Side-chain replacements in a minibinder directed at a CheY-like receiver domain

The target was a CheY chemotaxis protein, or CheY-like receiver (REC) domain, from Sphingomonadaceae.

Target sequence: MKNLSSTLSVWPSQQPRPAILVVEDQIIIATAMHDSLIELGADVVGPCLTLQSALGVAASAKIDAAVLDVWLNGELSYPVADLLVQRRIPFLFTSSVNVDREPPQFHHFPRLLKPFSDEELRSALSALWTPPRTVPPTAPFAA

Starting binder sequence: SKEKEKKLYNKFILLKIYLEGVFEGEDPDSFDPSYAKEKYGMDPKETKEEFLKLYKEIKKSGIPLKDAIKQAEDYIEKYEKNN

In silico complex, binder last:
Amino acid sequence: MKNLSSTLSVWPSQQPRPAILVVEDQIIIATAMHDSLIELGADVVGPCLTLQSALGVAASAKIDAAVLDVWLNGELSYPVADLLVQRRIPFLFTSSVNVDREPPQFHHFPRLLKPFSDEELRSALSALWTPPRTVPPTAPFAA
Amino acid sequence: SKEKEKKLYNKFILLKIYLEGVFEGEDPDSFDPSYAKEKYGMDPKETKEEFLKLYKEIKKSGIPLKDAIKQAEDYIEKYEKNN
């Protein structure tokens, strides 16, 4: 009933089984991530294995958060990220390499480099529901 | 962890069986993994729902079913070589 670890939880307290969209083109990784998310107490939307499937799901499905691979079958997933931003759905990126050429509007979203542990996934997801203390500055506030 | 790798391995053994059956012409809705509960500790209803959902995503993706089966086979083989 009452959650004694109440300062910050992995999930919002009013959503005991959040719906997490998984967008990942490799079946093995998608399956492993599904299992990890189920163990963390989430429901999995997808997994979506292609950009086209992810666009359709991201446009309309009930989604509380998302885990979004940057590269899907040689295509960038940023159009999916745009839809998630428009719907105010929090998400994190996954990738196999550091992405130095990421568009500036996505620089402040969390990223996980593959391979990552279940604890790293849990920590990154938990941070999505931590209210930001400050609004990220654009240009004149450098520090 | 080793325990999570074993669970994933067991799941991929079942997934390969499922996808091979569908490739051979079985109805993707007819899978009955009842033996999985006793042998692997996997809930049959959840397993069937998960595999059907994944099959539908494979189909939408345009990935040939034989290629998906090959991915499962490759993971199984890699696990067995390392254990």

All structures and outcomes described here were predicted by computation, and none was measured in an experiment.

(1) The first replacement was K4H, in helix 1 of the binder, where Lys4 formed salt bridges with target Glu39 and Asp118. Predicted binding was weaker than for the starting design, which remained the incumbent. The variant could not be placed reliably on the target. Histidine, shorter and mostly uncharged, was probably a poor partner for these carboxylates.

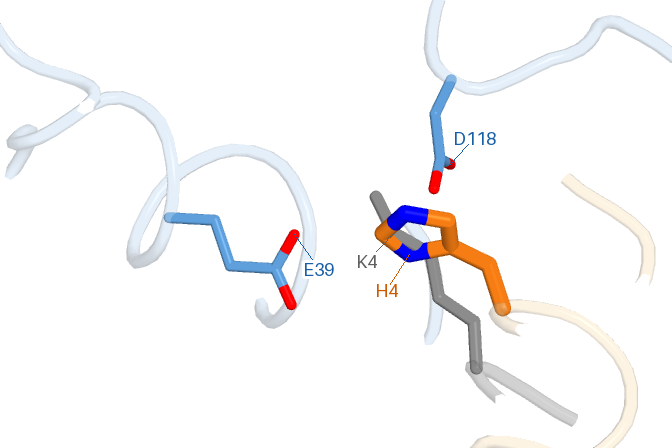
K4H beside target Glu39 and Asp118, with the old side chain in gray, the new one in orange and the target residues in blue. Throughout, dashed lines are the polar contacts of just the one model drawn; only those that persist from model to model count as bonds in the text.

(2) Binder Leu8, a turn further along helix 1, lay against target Thr31 and Ala32. L8S brought a large predicted loss, and the model settled on no dependable binding geometry. A small polar serine presumably could not cover the surface that leucine had buried.

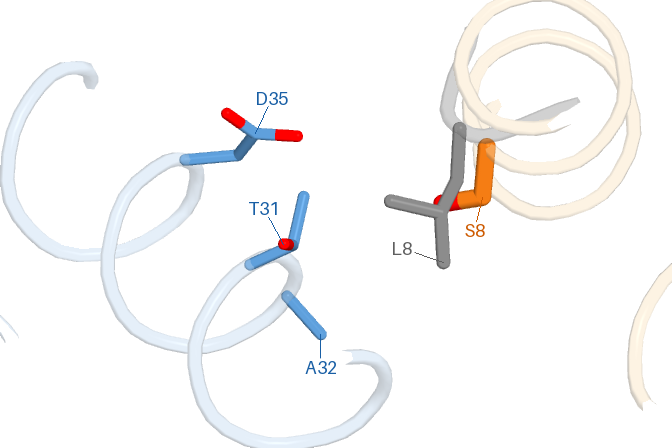
L8S with target Thr31, Ala32 and Asp35.

(3) K11A replaced the helix 1 lysine that formed a salt bridge with target Asp35. The variant came out far behind in the prediction. Its position on the target was uncertain, but the result suggested that pairing a positive charge with Asp35 helped to anchor this helix.

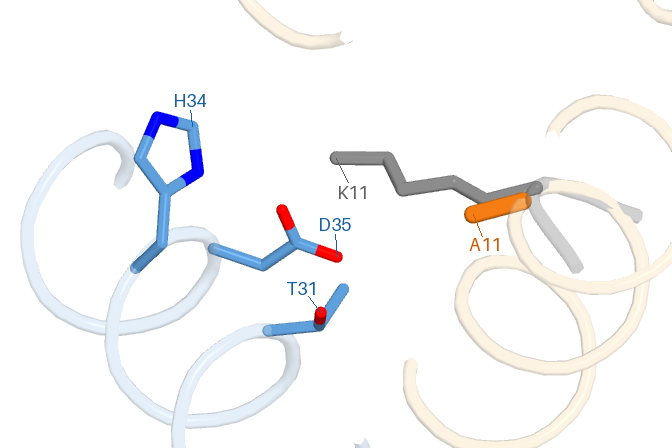
K11A laid onto the incumbent's pose, with target Thr31, His34 and Asp35.

(4) Phe12, also in binder helix 1, rested on target Ile28 and Thr31. The predicted effect of F12I was strongly positive, and the variant became the incumbent. Isoleucine touched the same residues, so the contacts alone did not explain the gain. A compact aliphatic group may have fitted this patch more easily than an aromatic ring.

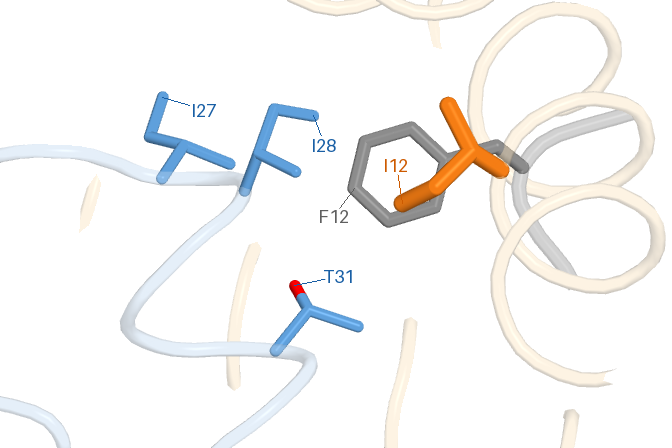
F12I with target Ile27, Ile28 and Thr31.

(5) K78E reversed the charge of binder Lys78, a helix 4 residue without persistent contact with the target. Predicted binding was essentially unchanged, and lysine was kept. Glutamate likewise found no lasting partner, consistent with a position outside the interface.

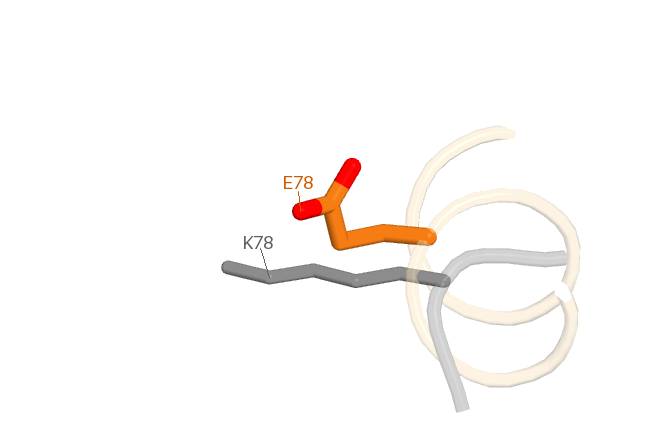
K78E, with no target residue near enough to be drawn.

(6) In helix 4, binder Ala72 only grazed target Ile28. A72I gave a predicted gain and was carried forward with F12I. The isoleucine also made only marginal contact with Ile28, leaving the cause unclear. Extra hydrophobic bulk may have improved packing at the edge of the interface or within the binder.

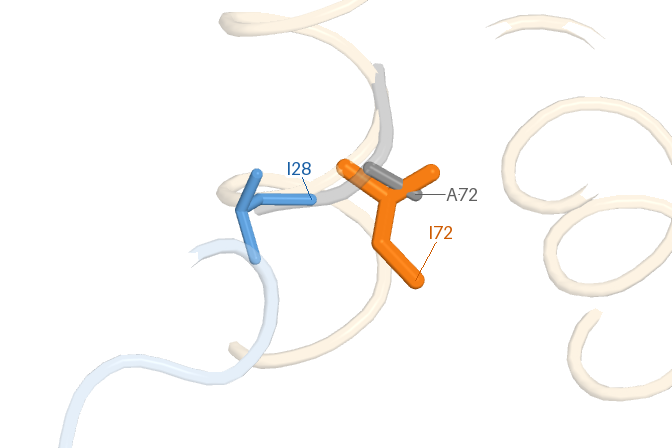
A72I beside target Ile28.

(7) E57R was made in helix 3, where binder Glu57 lay against target Pro47 and Leu49 and hydrogen-bonded to Ser53. Predicted binding was much weaker. Arginine touched only target Gly46. Elsewhere, binder Leu8 lost its contact with target Thr31, and binder Glu50 and Lys53 lost hydrogen bonds to target His34 and the Val44 backbone, respectively. The long cation probably could not stand in for a hydrogen-bond acceptor and shifted the wider interface.

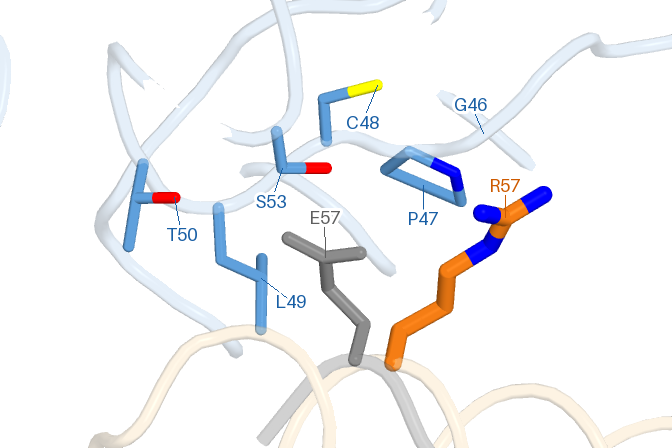
E57R with the target loop from Gly46 to Thr50, and Ser53.

(8) This round returned to binder Lys4, the partner of target Glu39 and Asp118, with K4L. The predicted effect was strongly negative. Leucine formed no salt bridges and scarcely reached Asp118. Together with K4H, this pointed to a need for a long, positively charged side chain.

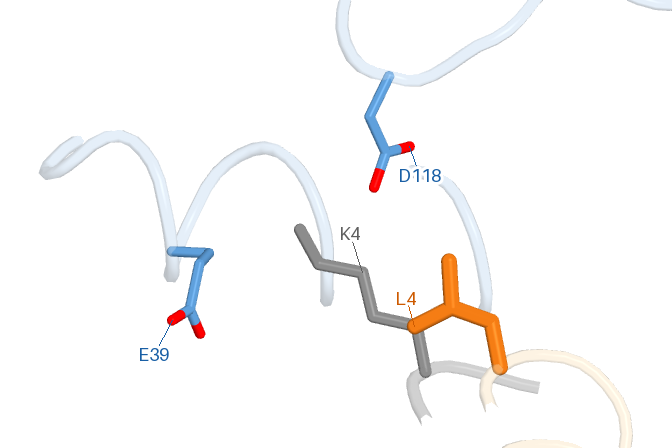
K4L with target Glu39 and Asp118.

(9) Binder Glu50, in helix 3, leaned on target His34 and hydrogen-bonded to it, but sat near the like charge of Asp35. E50Y came out ahead in the prediction, making F12I+A72I+E50Y the incumbent. Tyrosine hydrogen-bonded to the side chain and backbone of target Thr31 and nestled against Thr31, His34 and Pro47. Binder Glu46 took over the bond to His34, itself coming near Asp35, while binder Lys53 settled against target Gly46. The gain plausibly arose from a ring that covered more surface while its hydroxyl met polar partners.

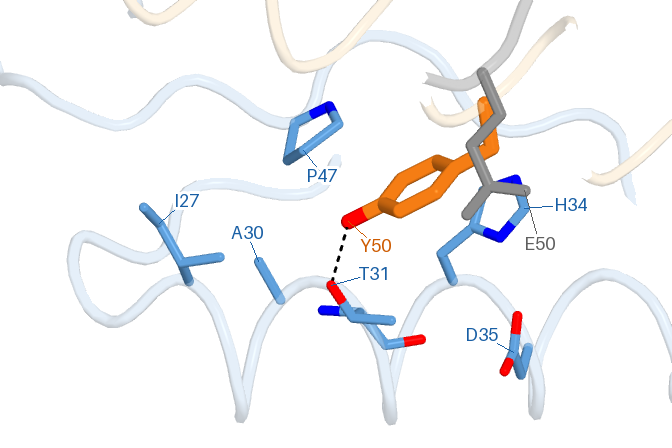
E50Y with target Thr31, His34, Asp35 and Pro47.

(10) I58L altered a helix 3 residue in light contact with target Ile27 and Leu49. The prediction hardly moved, and the incumbent stood. Leucine sat more firmly on Leu49, while binder Lys53 no longer packed against target Gly46, changes that may have offset each other.

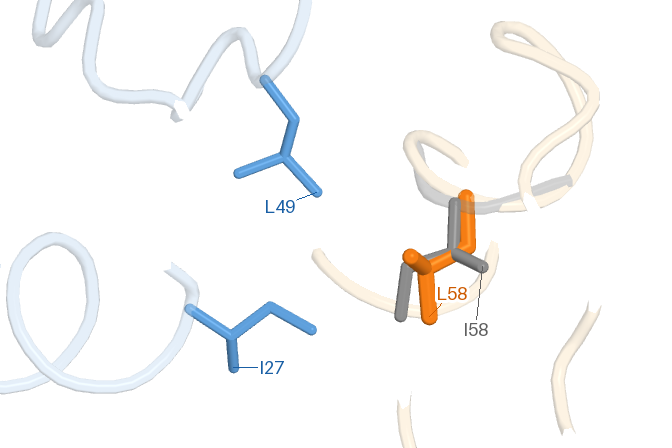
I58L with target Ile27 and Leu49.

(11) Binder Gln71, in helix 4, touched target Ile27 and hydrogen-bonded to its backbone. Q71E was neutral in the prediction and was not adopted. Glutamate preserved these interactions and added contact with target Gln26, probably because either side chain could offer an oxygen to the backbone.

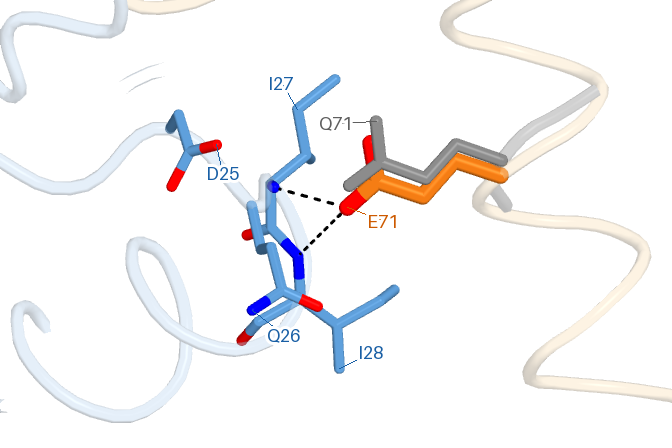
Q71E with target Asp25, Gln26, Ile27 and Ile28.

(12) E57R was tried again, now in the binder carrying Tyr50. Here Glu57 lay along target Pro47, Cys48 and Leu49 and hydrogen-bonded to the Leu49 backbone and Ser53. The result was a predicted loss. Arginine contacted target Gly46 and Pro47 without those hydrogen bonds, and binder Glu46 lost its bond to target His34. In both backgrounds, the site appeared to prefer an acceptor.

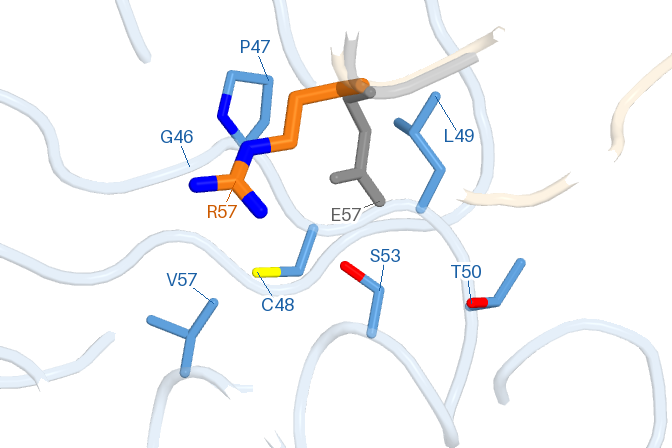
E57R in the Tyr50 background, with target Gly46 to Thr50, Ser53 and Val57.

(13) Y50T exchanged the binder tyrosine that bonded to target Thr31 and also covered His34 and Pro47. The variant fell behind in the prediction. Threonine reached only His34. Binder Leu54 gained contact with target Thr31 and Pro47, and binder Glu57 with target Gly46, but binder Leu8 parted from Thr31 and binder Glu46 lost its bond to His34. A hydroxyl on so short a side chain apparently could not replace the reach and surface of tyrosine.

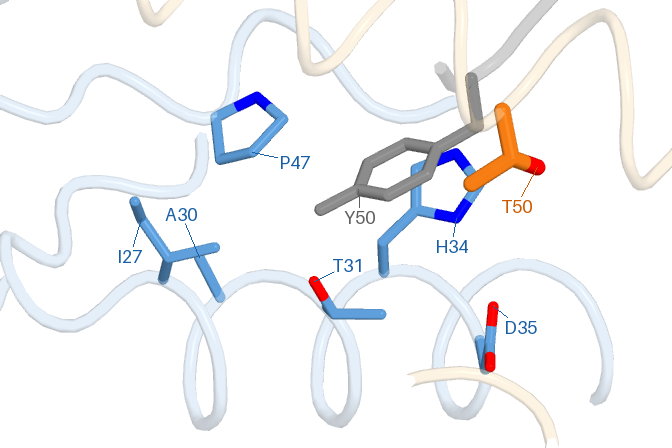
Y50T with target Thr31, His34, Asp35 and Pro47.

(14) Binder Ile12, which lay on target Ile28 and Thr31, was shortened by I12V. Predicted binding stayed about level, and isoleucine was retained. Valine kept only the Ile28 contact, suggesting that a compact branched group there mattered more than reaching Thr31.

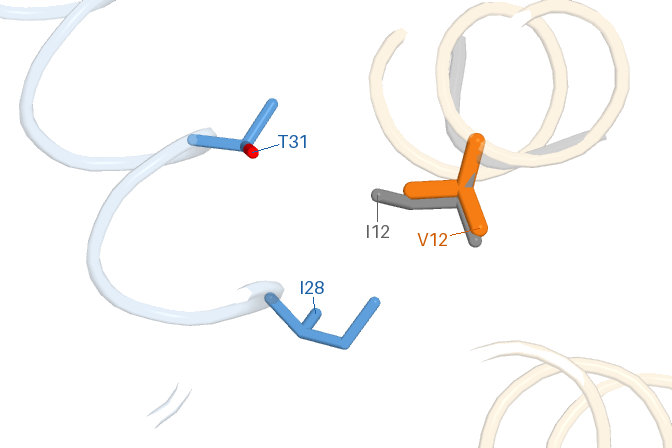
I12V with target Ile28 and Thr31.

(15) E46N removed a charge from helix 3, where binder Glu46 hydrogen-bonded to target His34 close to Asp35. There was no appreciable predicted effect, and glutamate stayed. Asparagine merely brushed target Ile38, and binder Lys53 lost its packing against target Gly46. Relief of charge repulsion may have balanced the lost interactions.

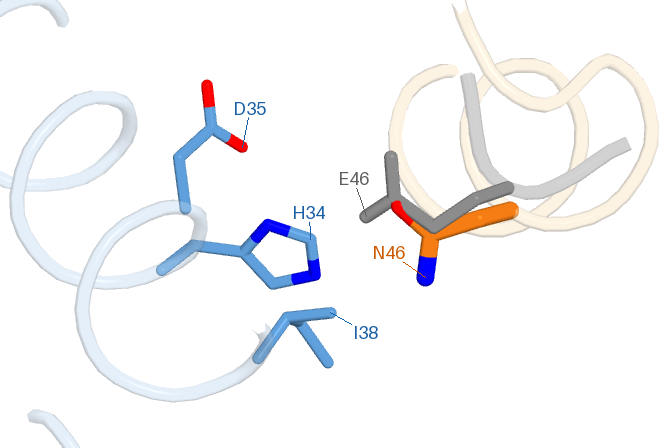
E46N with target His34, Asp35 and Ile38.

(16) Binder Leu15, in helix 1, made glancing contact with target Ile27 and Thr31. L15R produced a large predicted loss, and no trustworthy arrangement of the complex emerged. A long, charged side chain was probably hard to accommodate beside this largely nonpolar patch, or it disturbed the binder's own packing.

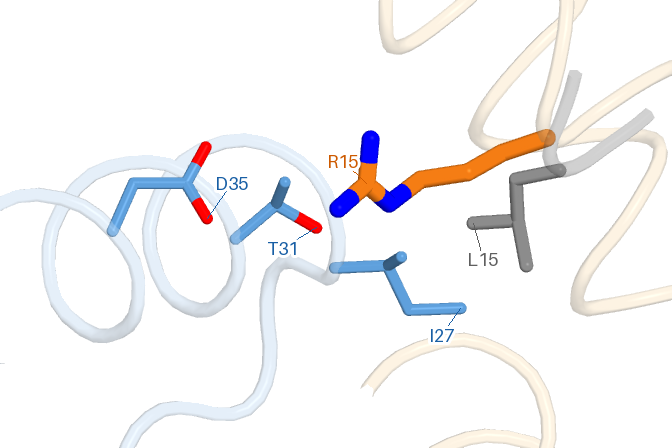
L15R with target Ile27, Thr31 and Asp35.

(17) Q71Y put an aromatic ring in place of the binder glutamine that touched target Ile27 and bonded to its backbone. The variant was roughly even with the incumbent in the prediction and was set aside. Tyrosine spread over target Gln26, Ile27 and Ile28 without the hydrogen bond, so broader packing may have compensated for it.

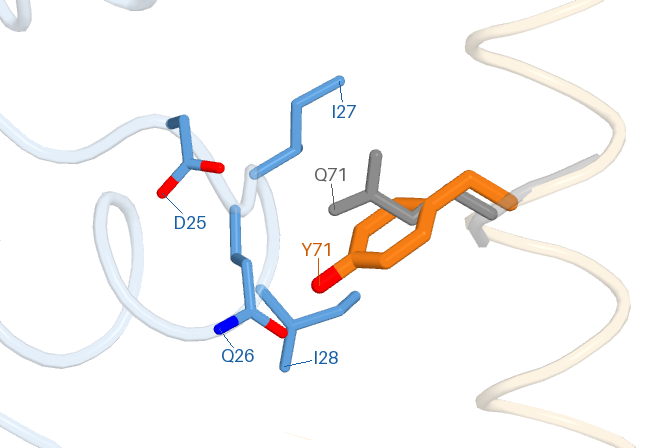
Q71Y with target Asp25, Gln26, Ile27 and Ile28.

(18) L15M revisited the binder leucine at the fringe of target Ile27 and Thr31. Predicted binding was much the same, and leucine remained. Methionine packed more closely on both residues and binder Ile63 met target Thr50, but binder Glu46 and Tyr50 lost hydrogen bonds to target His34 and the Thr31 backbone, respectively. Set beside L15R, this suggested that the position tolerated a longer side chain if it was nonpolar.

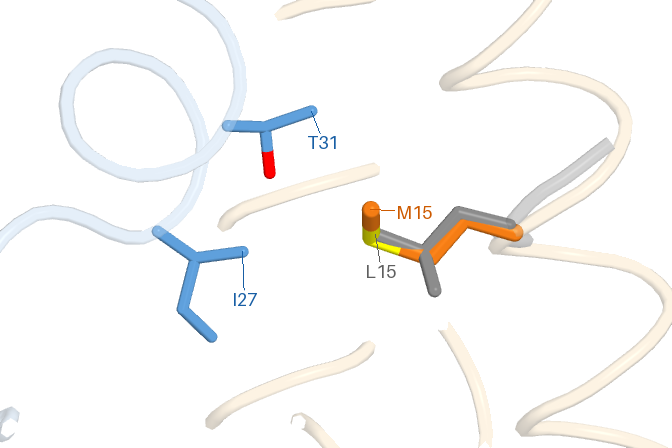
L15M with target Ile27 and Thr31.

(19) E57D shortened the binder glutamate that lay along target Pro47 to Leu49 and bonded to the Leu49 backbone and Ser53. The prediction showed neither a clear gain nor a clear loss, and the incumbent was kept. Aspartate retained the hydrogen bonds but packed only against Cys48. Binder Ile63 gained contact with target Thr50, while binder Lys53 ceased to pack against target Gly46. The contrast with arginine implied that the carboxylate mattered more than its exact reach.

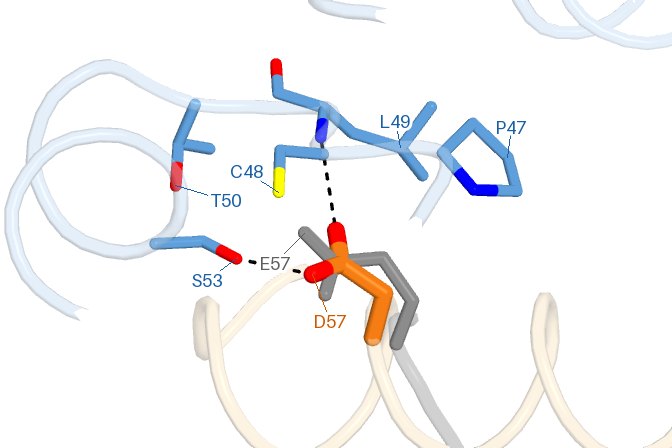
E57D with target Pro47, Cys48, Leu49, Thr50 and Ser53.

The best-ranked design of the series was F12I+A72I+E50Y. Its predicted binding was far stronger than that of the starting design, and its interface was modelled with confidence.

Final binder sequence: SKEKEKKLYNKIILLKIYLEGVFEGEDPDSFDPSYAKEKYGMDPKETKEYFLKLYKEIKKSGIPLKDAIKQIEDYIEKYEKNN

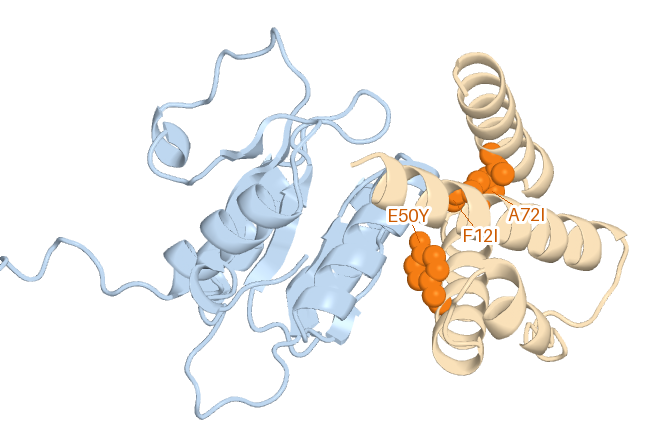
The whole final complex, with the target in pale blue, the binder in pale orange and the side chains of F12I+A72I+E50Y as orange spheres.

Overall, the predictions favored a binder that covered the target's Ile27, Ile28, Thr31 and Ala32 with nonpolar side chains and met the neighboring acids with positive charge. In binder helix 1, this meant lysine at position 4 for target Glu39 and Asp118, lysine at 11 for target Asp35, leucine at 8, isoleucine or valine at 12, and leucine or methionine at 15. In helix 3, they favored tyrosine at 50, spanning target Thr31, His34 and Pro47, and a carboxylate at 57 to accept hydrogen bonds from target Ser53 and the Leu49 backbone. In helix 4, isoleucine was preferred to alanine at 72 and lay against target Ile27 in the final model. Binder Lys53 bonded to the backbone of target Val44 and Gly46, and binder Tyr75 covered target Ile28, although neither was varied. Binder positions 46, 58, 71 and 78 tolerated the replacements tried. The predictions argued against removing the positive charge at binder position 4 or 11, placing a small polar residue at 8 or 50, keeping phenylalanine at 12, and introducing arginine at 15 or 57.